# Side-chain replacements in a nanobody modelled against a Corallococcus HEAT repeat protein

The target, a HEAT repeat domain-containing protein from an unclassified Corallococcus (possibly a single domain of it): MEALASSDNNRIRDALVRWALSSEDWRPVQAECLRLLAHPDAGLRGVAAISLSHLARIHRTLDRKEVTEALQALASDPEMGGQAEMALDDIRLFIPTATAE

The starting binder, a 121-residue nanobody (VHH): QVQLVESGGGLVQAGGSLRLSCAASGFIFSIGILWWYRQAPGKEREWVAAILVKAGIAWYADSVKGRFTISRDNAKNTVYLQMNSLKPEDTAVYYCNVKQRRSRRSAKDYWGQGTQVTVSA

Structure prediction before any mutation:
């Protein structure tokens, strides 16, 4: 039981990270990350948050409002709240908010 | 007092639909993520769906994808699970679940009492 579930989740984690690091189009990667933020496996929730950080760093853009709201929801997660906070910090760092001029 | 209350279960023929509700009350902080689980007789509890309550972003187990839809009514603090194209293997007690951080070192795991869904062939 545990071995089969762990094997599938490990494969998904690895695939998501590779995709986040290599994809030219951030939108489908973002969509999958957002979906996995609610996954019952804490490791997948954490890698989804880390992958959103990768998208922010690499592409300097993403759907900031939607992603921020999702990560703020994850910040209440007892297991992955810290990962969510780190990803929020990365978004603020790499995707500057447009200033009113 | 913090409470989660499921409702909307019942008996339905295969191919039918039901809508479950999970009403949340007594939470001091906003709910981040709400999970739906189910447990069939003699089986381990399995995850079904989840929603990031504020964002409305939902995720589904492969076994229910395309048939179940999760939604929310934040004014009523209620999350819904619309279950369509029901199959006998969907028969289970359905639970909603919220985990909430109380402090850096303390978290609370809230479960409803469950609602029975029975799908006849």
């Amino acid at each position: 039981m545990e071995a089969l579930a762990s094997s599938d989740n490990n494969r998904i984690r690895d695939a998501l990270v590779r995709w986040a690091l290599s994809s030219e189009d951030w939108r489908p990667v973002q969509a999958e990350c957002l979906r996995l933020l609610a996954h019952p496996d804490a490791g997948l929730r954490g890698v989804a948050a880390i992958s959103l950080s990768h998208l922010a760093r690499i592409h300097r853009t993403l759907d900031r409002k939607e992603v921020t709201e999702a990560l703020q929801a994850l910040a209440s997660d007892p297991e992955m709240g810290g990962q969510a906070e780190m990803a929020l910090d990365d978004i603020r760092l790499f995707i500057p908010t447009a200033t009113a001029e | 007092q913090v409470q989660l209350v499921e409702s909307g279960g019942g008996l339905v023929q295969a191919g039918g639909s039901l809508r479950l509700s999970c009403a949340a009350s007594g939470f001091i902080f906003s709910i981040g993520i709400l999970w739906w689980y189910r447990q069939a007789p003699g089986k381990e509890r399995e995850w079904v769906a989840a929603i990031l309550v504020k964002a409305g972003i939902a995720w589904y187990a492969d076994s229910v994808k395309g048939r179940f839809t999760i939604s929310r009514d934040n004014a009523k603090n209620t999350v819904y699970l619309q279950m369509n194209s029901l199959k006998p293997e969907d028969t289970a007690v359905y639970y909603c679940n919220v985990k909430q951080r109380r402090s850096r070192r303390s978290a609370k795991d809230y479960w409803g009492q469950g609602t029975q869904v029975t799908v006849s062939a």

The target site comprised helical residues, including Leu34, Arg35, Leu37, Ala38, Arg45, Glu66, Glu69, Ala70, Ala73, Leu74, Ser76 and Glu85, together with the loop residues His39, Pro40, Asp77 and Pro78. Numbering runs sequentially along each chain and follows no antibody scheme.

All structures were computed, and every statement about binding is a prediction from a modelled interface, not a measurement. Each mutant was made from, and compared with, the best binder up to that point, called the working design. The starting binder had no reliably defined position on the target.

## 1. Position 101

In the modelling, changing binder arginine 101 to leucine appeared to compromise binding. This CDR3 replacement traded a long, positive side chain for a shorter hydrophobic one. Neither version docked convincingly, so no contacts could explain the difference. Arginine was kept.

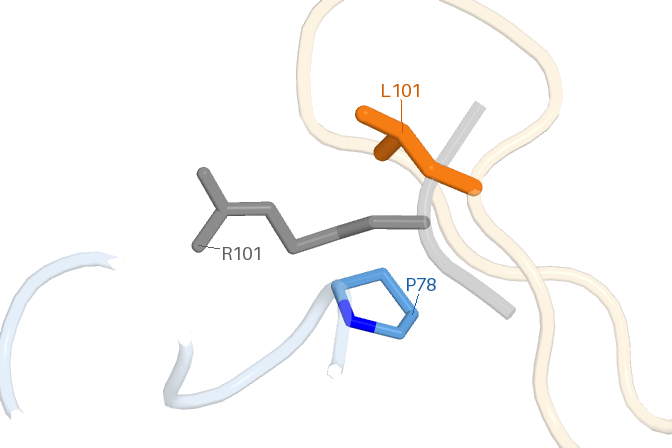
Arginine 101 to leucine near target Pro78, with the old binder laid onto the new pose (old side chain gray, new orange, target residues blue). These views use one predicted model apiece and draw its polar contacts as dashes; only those that persist from model to model count as bonds in the text.

## 2. Position 101

After the replacement of arginine 101 with glutamate, the binder was predicted to bind more loosely. Reversing the charge might have been unfavorable near an acidic surface, but the docking was again too uncertain to tell. The starting binder remained the working design.

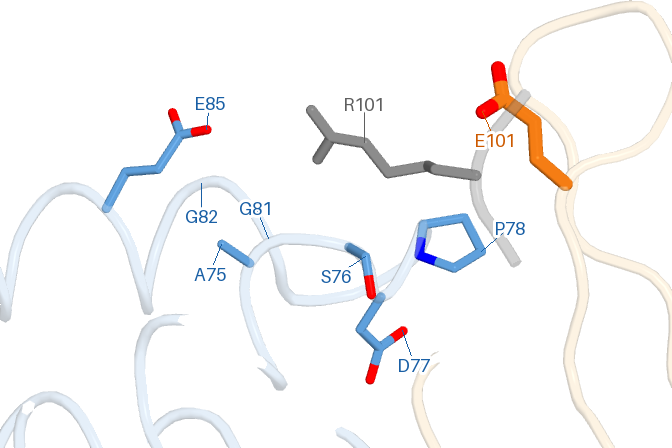
Arginine 101 to glutamate, with target Ser76, Asp77, Pro78 and Glu85.

## 3. Positions 31 and 32

Carrying isoleucine 31 to threonine and glycine 32 to tyrosine, the mutant was predicted to be a stronger binder than the working design. A defined pose emerged, in which Tyr32 of CDR1 lay against target Ser76, while Thr31 only grazed target Gln72, Ala73 and Ser76. Tyrosine offered a broad packing surface where glycine had none, although neither replacement was tested alone. Both were carried forward.

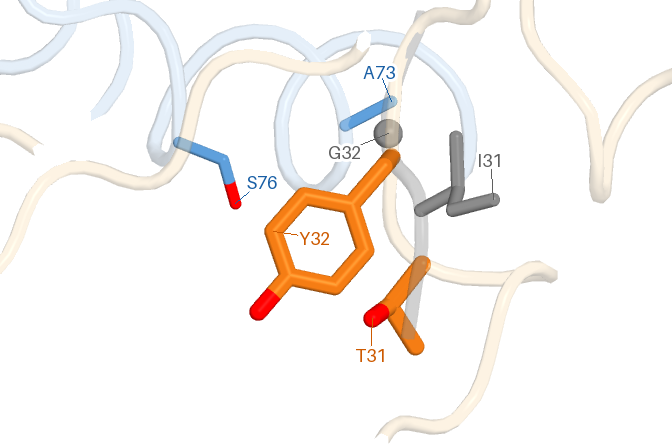
Isoleucine 31 to threonine and glycine 32 to tyrosine, with target Ala73 and Ser76.

## 4. Positions 57 and 59

Relative to the working design, isoleucine 57 to aspartate with tryptophan 59 to aspartate greatly weakened the predicted association. In CDR2, Ile57 had rested on target Leu34 and Arg35, and Trp59 on target Arg35, Leu36, Ala38, His39 and Pro40. The mutant no longer docked reliably. Short, charged side chains were probably poor substitutes on this partly nonpolar surface, despite the nearby arginine. Both were discarded.

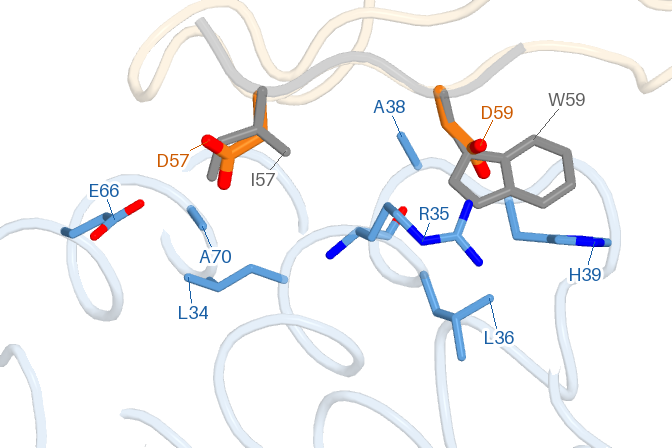
Isoleucine 57 and tryptophan 59 each to aspartate, laid onto the earlier pose, with target Leu34, Arg35, Ala38 and His39.

## 5. Position 55

By the computation, alanine 55 to valine appeared to be neutral for binding. Ala55, in CDR2, had made no consistent contact, whereas the larger valine reached target Glu69 and Ala70. The added packing brought no evident benefit, and alanine stayed.

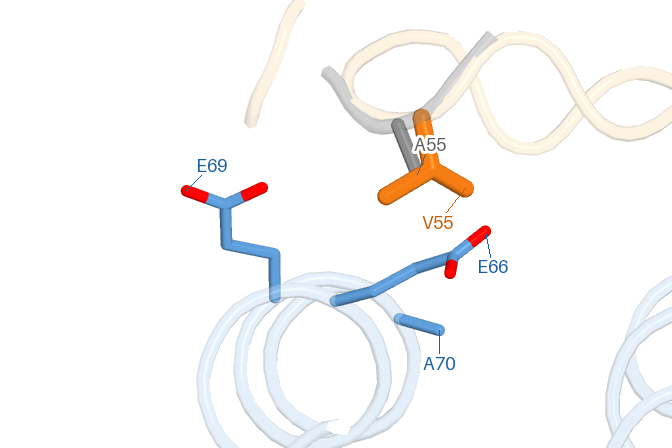
Alanine 55 to valine, with target Glu66, Glu69 and Ala70.

## 6. Positions 52 and 101

After leucine 52 to tyrosine and arginine 101 to tryptophan, the binder was expected to bind far more loosely. Leu52 of CDR2 had sat against target Leu37, Ala38 and Ala70. Arg101 had lain along target Ser76, Asp77, Pro78 and Gly81, forming a backbone-to-backbone hydrogen bond with Ser76 and a salt bridge with target Glu85. No dependable pose survived. Tyrosine may have crowded the hydrophobic patch, and tryptophan could not supply the charge, but their effects were not separated. Neither was kept.

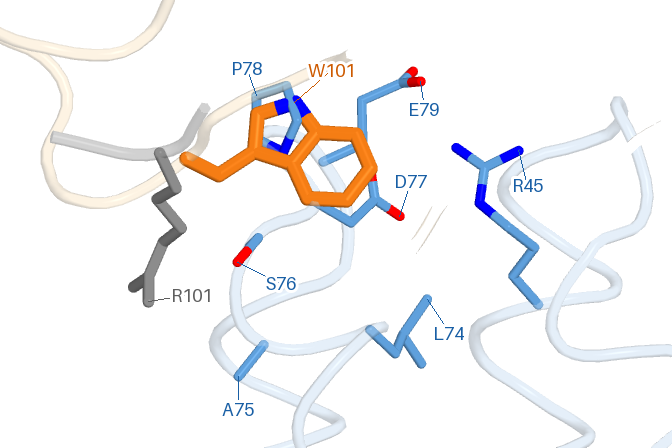
Arginine 101 to tryptophan, laid onto the earlier pose, with target Ser76, Asp77 and Pro78.

## 7. Position 101

With arginine 101 to asparagine alone, the mutant was predicted to be a much weaker binder than the working design. It lacked a well-defined pose. Asparagine is polar but short and neutral, so it could neither match arginine's reach along target Ser76 to Gly81 nor form the salt bridge with target Glu85. A need for length and positive charge would also fit the leucine, glutamate and tryptophan results. Arg101 was retained.

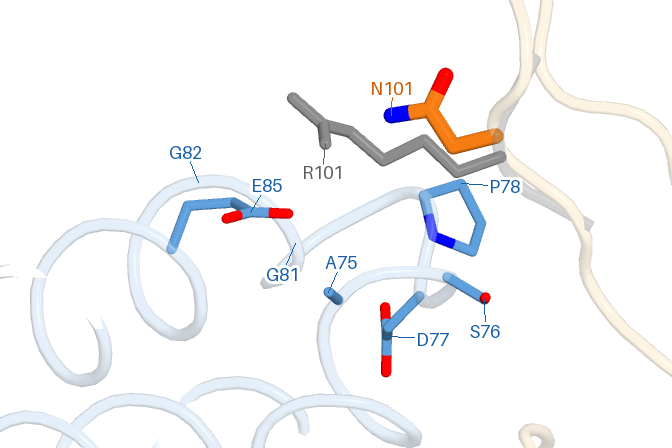
Arginine 101 to asparagine, with target Ser76, Asp77, Pro78, Gly81 and Glu85.

## 8. Position 59

Compared with the working design, tryptophan 59 to proline greatly strengthened the modelled association. Tryptophan had spread across target Arg35, Leu36, Ala38, His39 and Pro40, whereas proline met only Ala38. The smaller footprint did not itself explain the gain. A compact, rigid, nonpolar ring may have steadied the end of CDR2 or let neighboring residues seat better. Pro59 entered the working design.

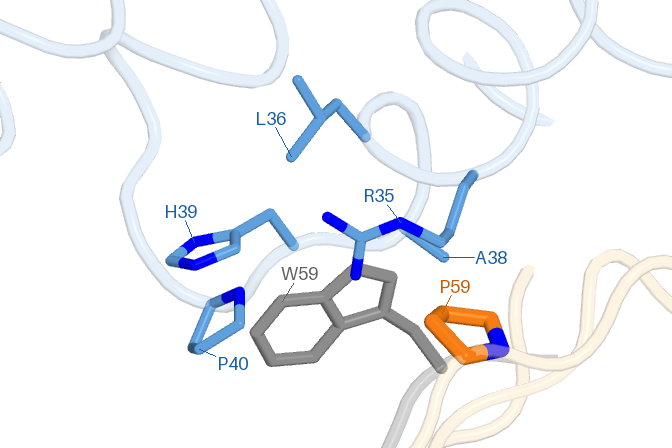
Tryptophan 59 to proline, with target Arg35, Leu36, Ala38, His39 and Pro40.

## 9. Positions 55 and 59

In the modelling, alanine 55 to glycine with proline 59 to glycine appeared to compromise binding severely. Position 55 lost the contact it had by then made with target Ala70, and position 59 only brushed target Ala38. Binder Trp35, Lys54 and Arg101 also lost packing against target Ala38, Glu69 and Ser76, respectively. Glycines remove side-chain surface and free the backbone, which may have loosened CDR2 and the interface beyond it. The pair was dropped.

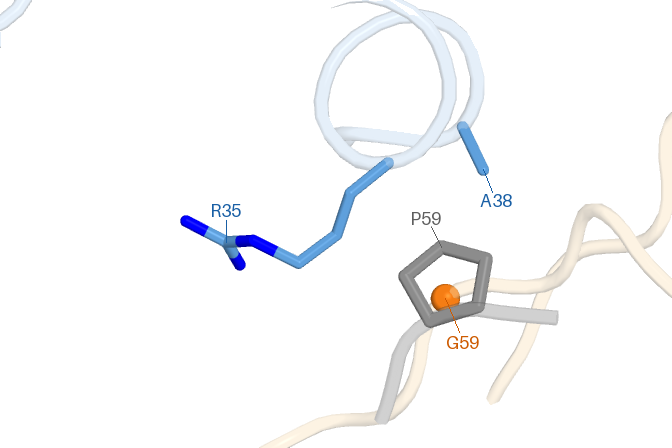
Proline 59 to glycine, with target Arg35 and Ala38.

## 10. Position 57

After isoleucine 57 to glutamine, the binder was predicted to bind much more loosely. Ile57 had leaned on target Leu34 and Glu66, and without it the binder could not be placed with confidence. Together with the earlier aspartate mutant, this suggested that target Leu34 is best met by a hydrophobic side chain. Isoleucine stayed.

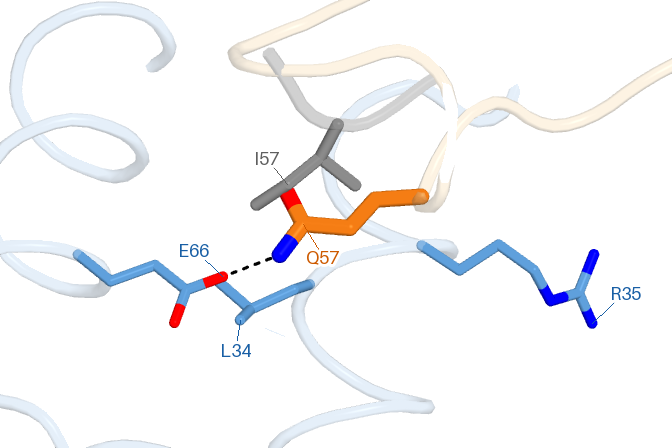
Isoleucine 57 to glutamine, with target Leu34, Arg35 and Glu66.

## 11. Positions 55 and 107

Carrying alanine 55 to valine and alanine 107 to serine, the mutant was expected to be a stronger binder than the working design. Val55 lay against target Glu66 and Glu69 instead of Ala70, which binder Leu52 also ceased to contact. In CDR3, Ser107 touched target Pro78 as alanine had. Valine had been neutral before Pro59 was introduced, so the gain could have come from its new context, from serine, or from both. Both were carried forward.

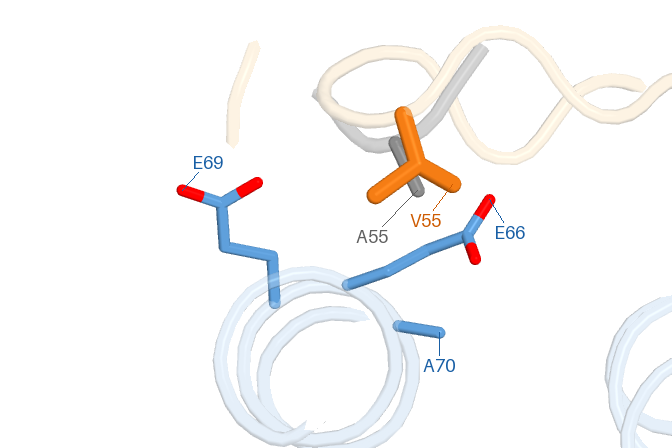
Alanine 55 to valine, with target Glu66, Glu69 and Ala70.

## 12. Positions 52 and 107

Relative to the working design, leucine 52 to lysine with serine 107 to aspartate sharply weakened the predicted association. Leu52 had covered target Leu37 and Ala38, and Ser107 had adjoined target Pro78, but the mutant found no settled pose. Each replacement brought a charge to a nonpolar contact, where shedding water would probably be costly. Neither was adopted.

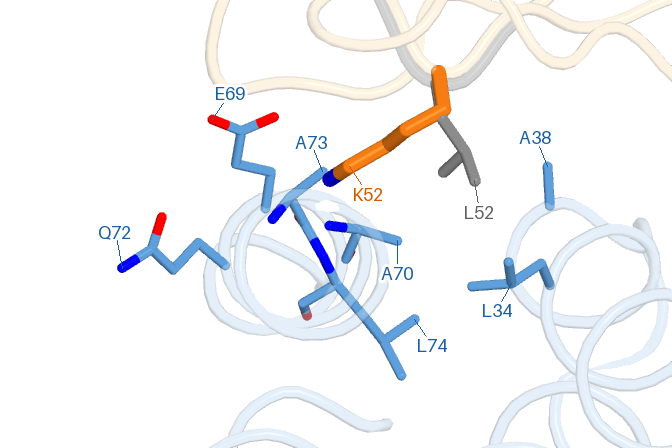
Leucine 52 to lysine, laid onto the earlier pose, with target Leu34, Ala38, Ala70 and Ala73.

## 13. Positions 33 and 99

By the computation, isoleucine 33 to threonine with lysine 99 to arginine appeared to impair binding greatly. Ile33 of CDR1 had nestled against target Ala38, Ala73 and Leu74, whereas the smaller, more polar threonine merely skimmed the alanines. Binder Leu52 also lost target Leu37. In CDR3, Arg99 preserved lysine's contact with target Pro78. Thinner hydrophobic packing was a plausible cause, although an effect of arginine could not be excluded. Both were discarded.

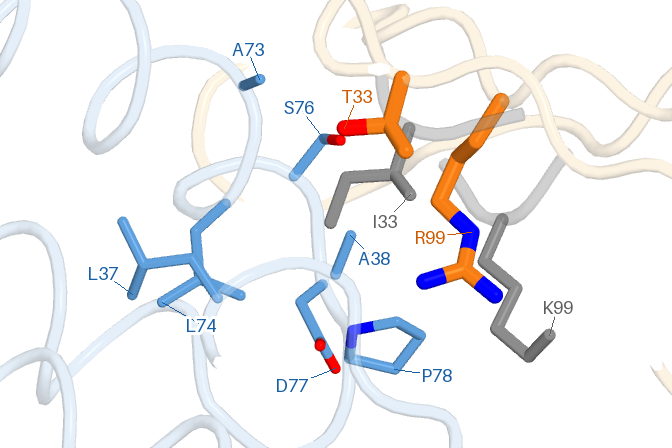
Isoleucine 33 to threonine and lysine 99 to arginine, with target Ala38, Ala73, Leu74 and Pro78.

## 14. Positions 59 and 104

After proline 59 to tryptophan and arginine 104 to lysine, the binder was expected to bind far more loosely. Tryptophan again spanned target Arg35, Leu36, Ala38 and His39, where proline had met only Ala38, but binder Val55 lost target Glu66. Position 104, in CDR3, made no lasting contact with either side chain. The result agreed with the preference for proline in mutant 8, though Lys104 may have contributed. The working design was unchanged.

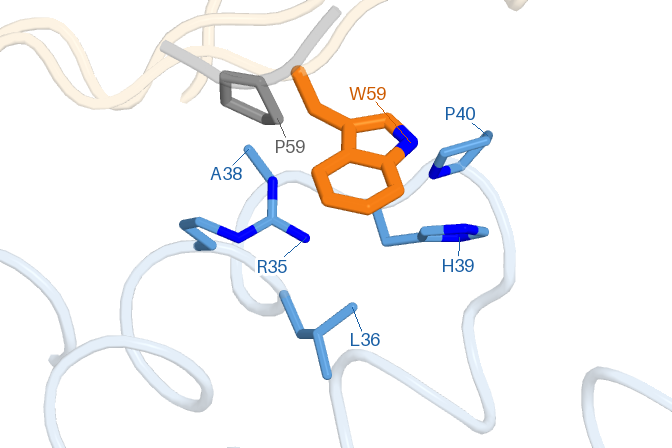
Proline 59 to tryptophan, with target Arg35, Leu36, Ala38, His39 and Pro40.

## 15. Positions 52 and 55

With leucine 52 to isoleucine and valine 55 to glutamate, the mutant was predicted to be a much weaker binder than the working design. Its docking became unreliable. Val55 had lain against target Glu66 and Glu69, which would probably repel another carboxylate. Isoleucine, branching closer to the backbone, may also have fitted target Leu37 and Ala38 less well than leucine. Neither was kept.

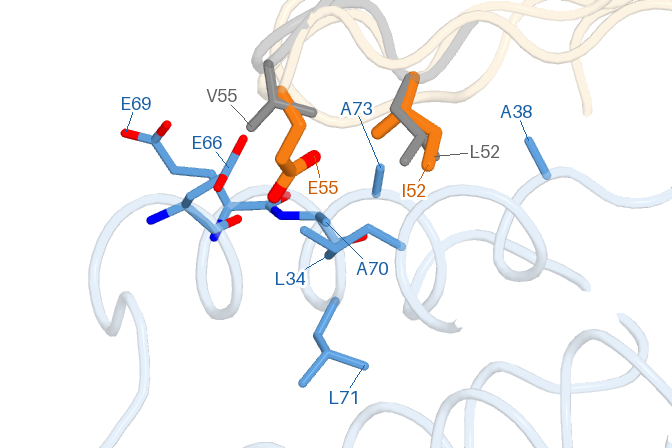
Leucine 52 to isoleucine and valine 55 to glutamate, laid onto the earlier pose, with target Ala38, Glu66, Glu69 and Ala70.

## 16. Positions 35 and 55

Compared with the working design, tryptophan 35 to phenylalanine with valine 55 to methionine greatly weakened the modelled association. Trp35 of CDR1 had pressed against target Ala38, His39, Pro40 and Arg45, which the smaller ring scarcely reached. Met55 kept valine's contacts and added target Ala70. Binder Ala50 gained packing on target Ala38, and binder Lys54 a salt bridge with target Glu69. These additions apparently did not offset the loss of the broad indole, though methionine was not tested alone. Both replacements were dropped.

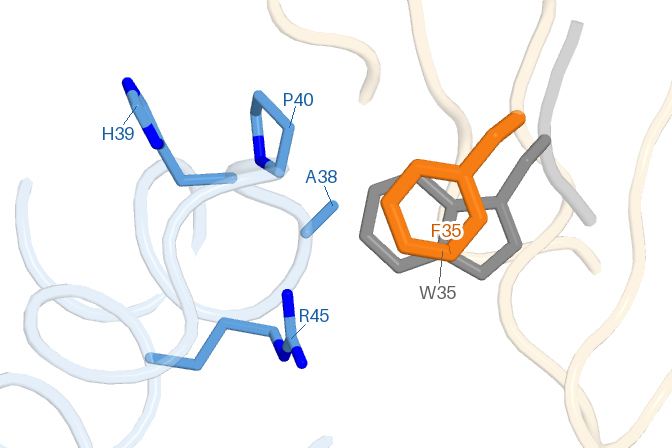
Tryptophan 35 to phenylalanine, with target Ala38, His39, Pro40 and Arg45.

## 17. Position 50

In the modelling, alanine 50 to glycine appeared to leave binding about the same. Either residue made only marginal contact from CDR2 to target Ala38. Binder Phe29 gained target Ser76 and binder Thr31 gained target Gln72 and Ala73, while binder Tyr32 lost Ser76 and binder Trp35 lost target Ala38 and His39. These shifts may have offset one another. Alanine was retained.

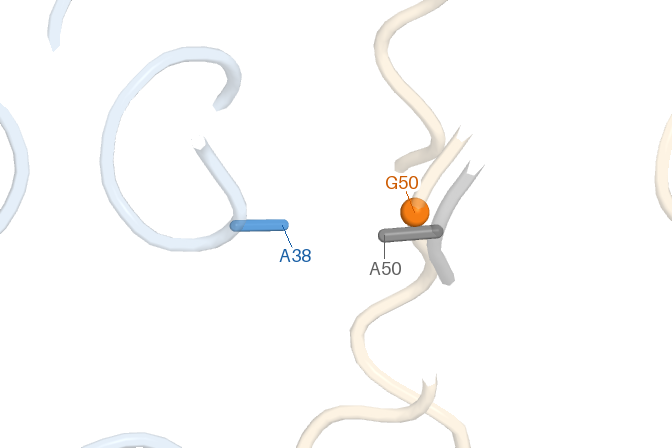
Alanine 50 to glycine, with target Ala38.

## The final design and the target's preferences

Mutant 11 was the best overall, with a confidently modelled interface and far stronger predicted binding than the starting binder. It carried isoleucine 31 to threonine, glycine 32 to tyrosine, alanine 55 to valine, tryptophan 59 to proline and alanine 107 to serine.

Final sequence: QVQLVESGGGLVQAGGSLRLSCAASGFIFSTYILWWYRQAPGKEREWVAAILVKVGIAPYADSVKGRFTISRDNAKNTVYLQMNSLKPEDTAVYYCNVKQRRSRRSSKDYWGQGTQVTVSA

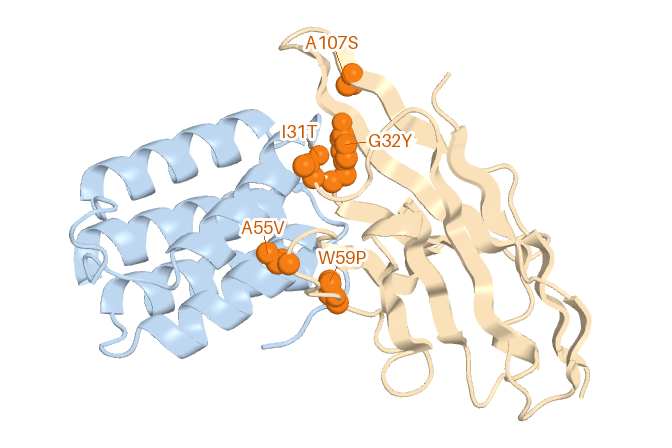
The whole final complex, with the target pale blue, the binder pale orange and side chains differing from the start as orange spheres.

The predictions favored hydrophobic coverage around target Ala38. Binder Ile33 also reached target Ala73 and Leu74, Leu52 met target Leu37, and Ile57 met target Leu34. The large ring of binder Trp35 extended to target His39, Pro40 and Arg45, with framework Trp47 also on Pro40. At binder position 59, compact proline was preferred to tryptophan despite touching less.

Elsewhere, the predictions favored the long, positive binder Arg101, paired with target Glu85. Binder Tyr32 lay on target Ser76, Lys99 and Ser107 on target Pro78, and Lys54 and Val55 beside target Glu69. Framework Lys65 remained near the like charge of target Arg35, a possible liability that went untested.

The clearest things to avoid, as predicted by single replacements, were removing the binder's Arg101, putting polar glutamine at 57 and keeping tryptophan at 59. Paired replacements argued more tentatively against smaller side chains at 33 and 35, charge or altered shape at 52, glycines at 55 and 59, and acidic residues at 55, 57, 59 and 107.